# Designing a nanobody against archaeal prefoldin subunit beta

The target is prefoldin subunit beta from Archaea: MVELNLTPHLQEKLEQAQKLQGELEVIVAQRYQLEVSLKEVEKSLEELEKVGDDAPIYKHVGSILVRAKSKDEVKKELEEKKEMLELRIKAVQRQQELLQKKYEEIQREFAAAYGGGAVSG

The starting nanobody, numbered sequentially along its chain: DVQLVESGGGSVQAGGSLRLSCAASGRTSSLRAMAWFRQAPGKEREFVVAINLILGTPSYADSVKGRFTISVDNAKDTVYLQMNSLKPEDTAVYYCAAGKLIFYVAPAYDYWGLGTQVTVSS

All structures and binding effects here are computed rather than measured, and the predictions may be mistaken.

## L55R and Y104S

Our first candidate combines L55R in CDR2 with Y104S in CDR3, and it ranks worse than the starting design, our baseline. The binder's L55 rests against target V28 and Q100, and its Y104 against target Q107 and V119. The candidate has no reliable pose, so we can only infer that adding a charge, removing a ring, or both are unwelcome.

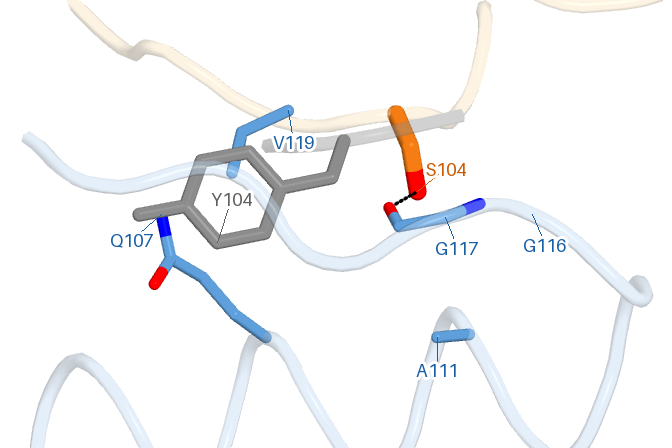
Y104S beside target Q107, A111 and V119, with the old side chain gray, the new one orange and the target's residues blue. Here and below, any dashes link polar atoms that lie close in one sampled model; the discussion ignores those that don't recur across predictions.

## I102P and Y109S

With I102P and Y109S, both in CDR3, the design ranks worse. In the baseline, the backbone of I102 hydrogen-bonds to target Y103 and Q107, while the binder's Y109 has no steady contact. Proline lacks a backbone NH and restricts the loop, which could upset that bonding. Without a dependable pose, though, this remains a guess.

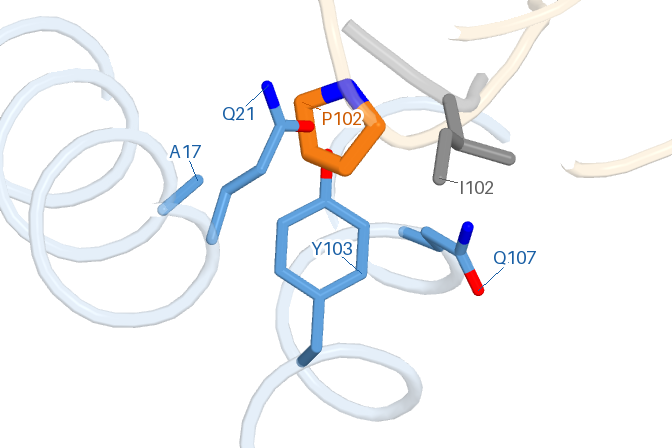
I102P, laid onto the earlier design's pose, near target Q21, Y103 and Q107.

## G99A and A108I

Next come G99A and A108I in CDR3, and this candidate ranks better. Where A108 only grazes target V2, isoleucine reaches the ring of target F110. The binder's L101 also gains target L14 and Q21, although I102 stops leaning on target Y103. Residue 99 has no steady contact either way. Added hydrophobic contact may help, as may a stiffer loop, and we carry both changes into the new baseline.

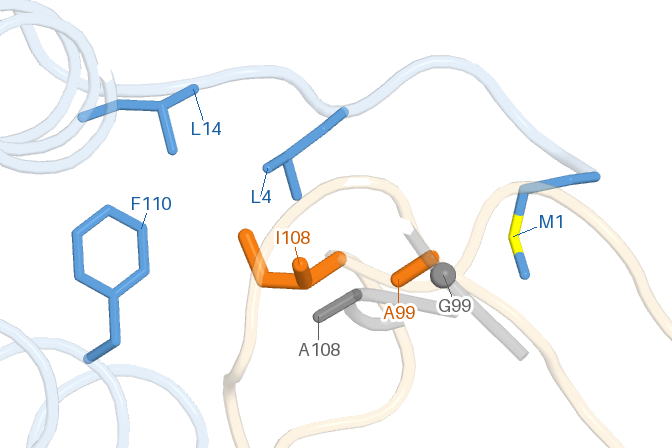
A108I and G99A with target L4, L14 and F110.

## I108V and Y109F

Trimming CDR3 with I108V and Y109F gives a candidate that ranks worse. Valine is one carbon shorter than isoleucine and no longer reaches target F110, and the binder's V105 loses that ring too. Neither residue at 109 holds a contact. Poorer coverage of F110 is a plausible cost, despite some gains elsewhere.

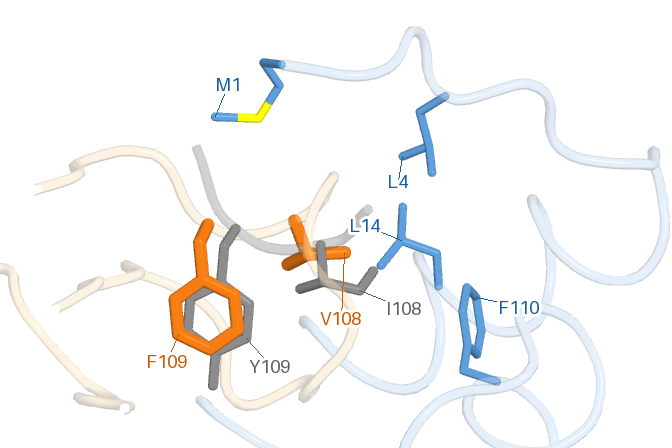
I108V and Y109F with target L4, L14 and F110.

## P58K and S59D

Now we put charges into CDR2 with P58K and S59D, and the result ranks worse. The original residues brush the target's C-terminal tail around S120 and G121, whereas the new ones make no steady contact. The binder's F47 loses target V119, and Y60 loses its backbone hydrogen bond to target S120. That tail has no charged side chain to offer either newcomer, which may explain the retreat.

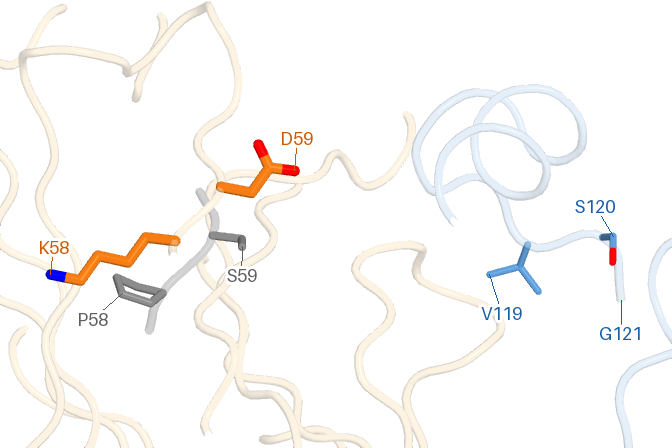
S59D and P58K near target V119, S120 and G121.

## R32G and L101S

The pairing of R32G in CDR1 with L101S in CDR3 ranks worse. The binder's R32 forms a salt bridge with target E25, and its L101 lies across target L14, Q18 and Q21. Glycine and serine merely skim Q21, and the pose shifts. We have removed both a charge pair and a hydrophobic contact, and either could matter.

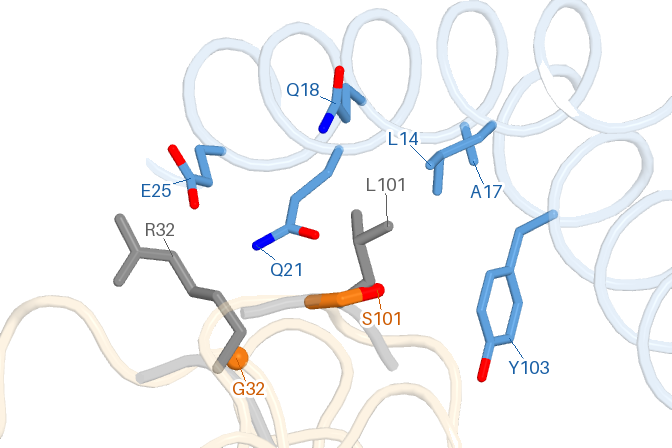
L101S and R32G facing target L14, Q18, Q21 and E25.

## L101F and P107E

Two CDR3 changes, L101F and P107E, make a candidate that ranks far worse. In the baseline, L101 covers target L14, Q18 and Q21, and P107 sits against target L4 and Y114. No trustworthy pose emerges. Glutamate seems a poor match for those last two nonpolar surfaces, but we cannot separate its effect from that of the bulkier ring at 101.

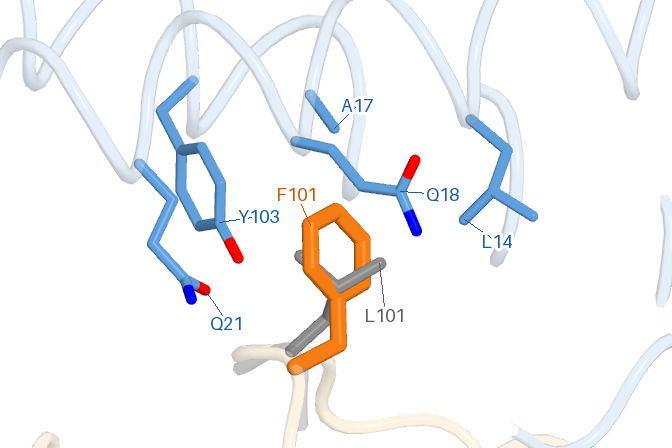
L101F beside target L14, Q18 and Q21.

## I102M and V105R

When we make I102M and V105R in CDR3, the design ranks far worse. The baseline's I102 backbone bonds to target Q21, Y103 and Q107, and its V105 nestles against target F110 and Y114. A long, charged arginine may fit badly where valine meets those rings. The candidate's placement is too uncertain to confirm this or to clear methionine.

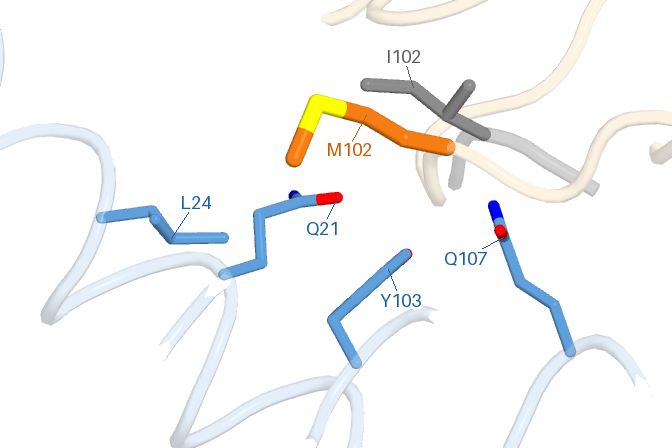
I102M among target Q21, L24, Y103 and Q107.

## I102V and V105L

Here are I102V and V105L in CDR3, a candidate that ranks worse. Valine keeps the backbone hydrogen bonds and touches target Y103, while leucine keeps target F110 and Y114 and adds A111. Locally that looks fine, but the binder's P107 loses target Y114 and its I108 loses target F110. Perhaps the larger leucine displaces its neighbours.

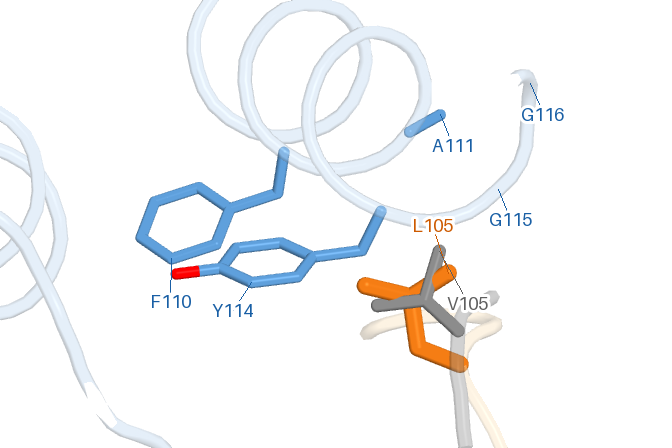
V105L against target F110, A111 and Y114.

## L101Y and F103L

Changing CDR3 by L101Y and F103L yields a design that ranks about the same, and we keep the baseline. Tyrosine retains target L14 and Q18 but lets go of Q21. The smaller leucine retains target Y103, Q107 and F110 while giving up A17 and I106. Meanwhile, the binder's I54 and L55 gain target L24, so gains and losses may simply balance.

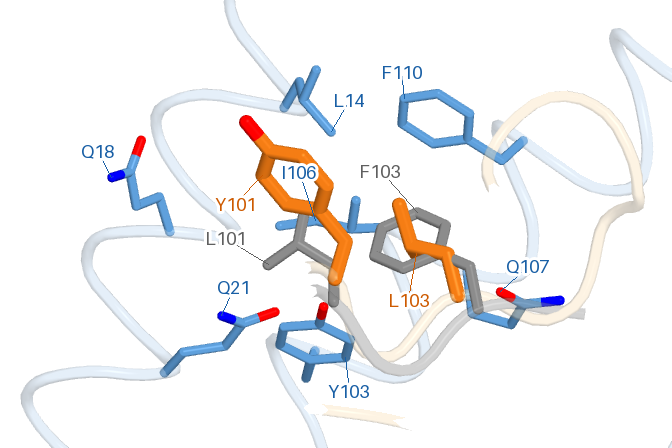
F103L and L101Y with target L14, Q18, Y103, Q107 and F110.

## I102G and V105T

The candidate carrying I102G and V105T in CDR3 ranks worse. Glycine keeps the backbone bonds to target Q21 and Y103 but drops the one to Q107. Threonine, a polar counterpart of valine, loses target Y114 and only grazes F110 and A111. The pose shifts, suggesting that a floppier, less hydrophobic loop sits less securely.

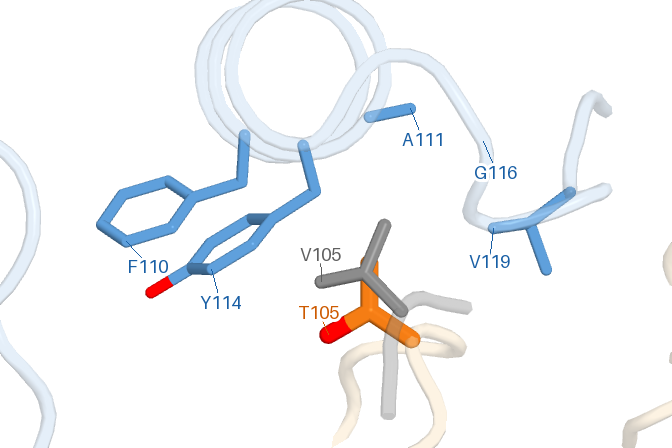
V105T near target F110, A111 and Y114.

## I108M and Y109M

We turn to I108M and Y109M in CDR3, and the design ranks better. Methionine at 108 touches target F110 as isoleucine does, and 109 still has no steady partner. Elsewhere, the binder's I54 gains target Q21 and V28, L55 trades target V28 for Q100, and some contacts with the target's tail disappear. The contacts offer no clear explanation for the improvement. Both methionines join the baseline.

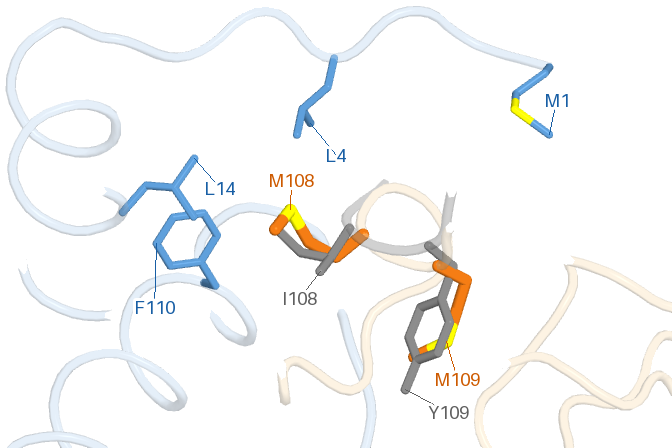
I108M and Y109M with target L4, L14 and F110.

## S59V and F103L

Combining S59V in CDR2 with F103L in CDR3 produces a candidate that ranks better. Serine only brushes target S120, but valine settles against G117, A118 and V119, a nonpolar stretch that should suit it. The binder's F47 also picks up target G116. Leucine at 103 keeps target Q107 and F110 and exchanges A17 and I106 for Y103, while the binder's M108 loses F110.

Since F103L earlier came out level alongside L101Y, it is tempting to credit valine, but neither change is tested alone. Both go into the baseline.

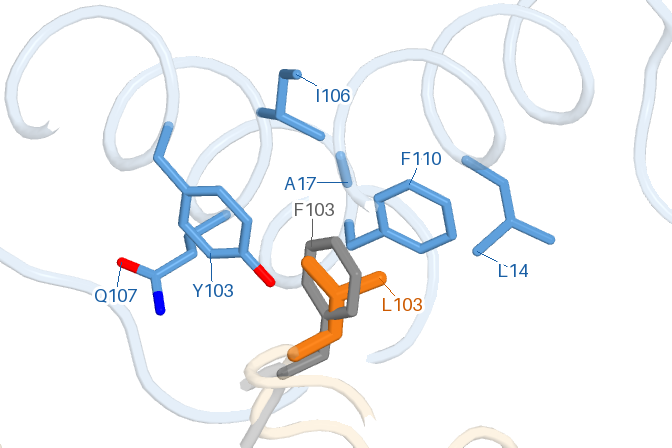
F103L among target A17, Y103, I106, Q107 and F110.

## R32I and I102L

With R32I in CDR1 and I102L in CDR3, the design ranks far worse. Isoleucine at 32 still touches target Q21 but cannot form the salt bridge with E25. Leucine at 102 loses the backbone bond to target Q107, and the neighbouring L101 releases target L14 and Q21. As with R32G, losing the charge pair is a likely cost, though again a second change shares the blame.

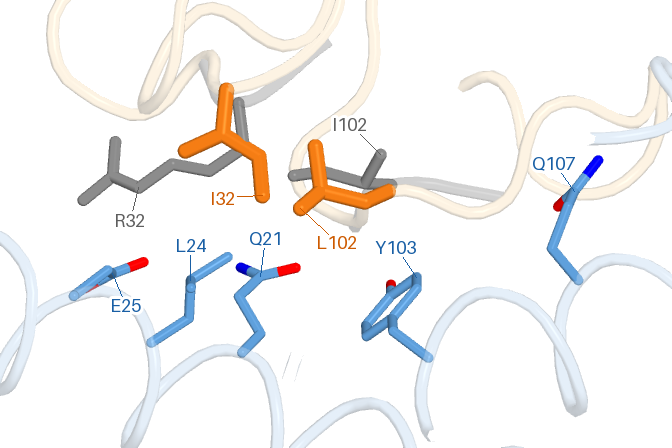
I102L and R32I with target Q21, E25, Y103 and Q107.

## L103I and Y104Q

This candidate has L103I and Y104Q in CDR3, and it ranks worse. Isoleucine keeps target F110 and gains A17, but leaves target Y103 and Q107. The baseline's Y104 lies against target G117 and bonds to it backbone to backbone. Glutamine instead hydrogen-bonds to target Y103 and Q107, and the binder's I102 loses its own bond to Q107. The new polar contacts apparently fail to repay what is lost.

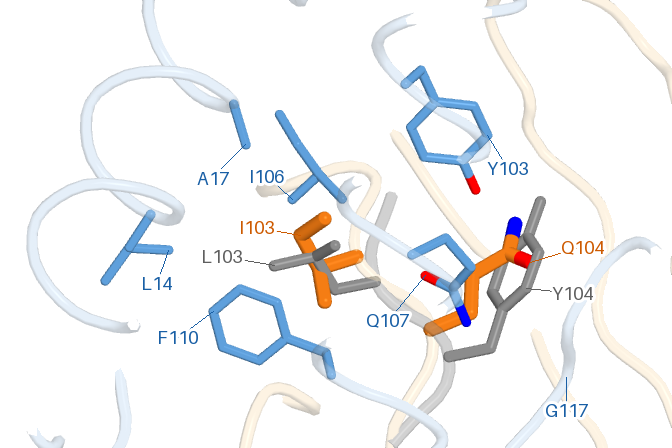
L103I and Y104Q with target A17, Y103, Q107, F110 and G117.

## V105I and P107Y

Enlarging two CDR3 residues through V105I and P107Y gives a design that ranks worse. Isoleucine keeps target F110 and Y114, while tyrosine keeps target L4 but loses Y114. The binder's V59 and Y104 both stop resting against target G117, so the extra bulk may be disturbing the tail.

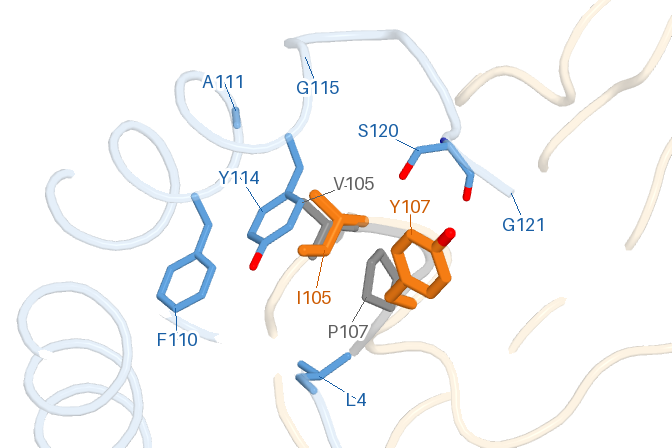
V105I and P107Y beside target L4, F110 and Y114.

## What this target wants from a binder

The best design carries S59V, G99A, F103L, A108M and Y109M. It ranks far better than the start, and its predicted interface is confident.

Its sequence is: DVQLVESGGGSVQAGGSLRLSCAASGRTSSLRAMAWFRQAPGKEREFVVAINLILGTPVYADSVKGRFTISVDNAKDTVYLQMNSLKPEDTAVYYCAAAKLILYVAPMMDYWGLGTQVTVSS

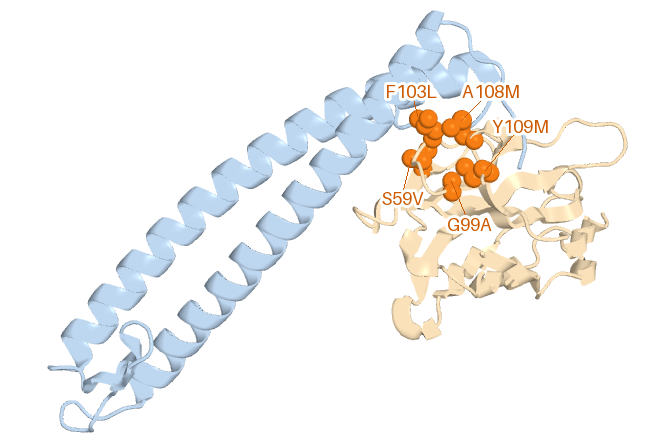
The whole final complex, with the target pale blue, the binder pale orange and the side chains that differ from the start as orange spheres.

The predictions favor a largely hydrophobic CDR3 with its backbone hydrogen bonds intact. On the binder, that means L101 across target L14, Q18 and Q21, and I102 bonding through its backbone to target Q21, Y103 and Q107. Leucine or phenylalanine at 103 covers target Q107 and F110, while compact V105 and P107 meet the patch formed by target L4, F110 and Y114. Methionines at 108 and 109 are favored together, though neither holds a steady contact in the final model.

Around that loop, the predictions favor the binder's R32 paired with target E25, and hydrophobic I54 and L55 near target L24. The binder's F47, V59 and Y104 offer nonpolar surfaces to the target's tail, from G116 to V119.

Because every change comes with a partner, the warnings are inferences. The predictions lean against giving up R32, replacing I102 or Y104, enlarging V105 or P107, and putting charges at binder positions 55, 58, 59, 105 or 107.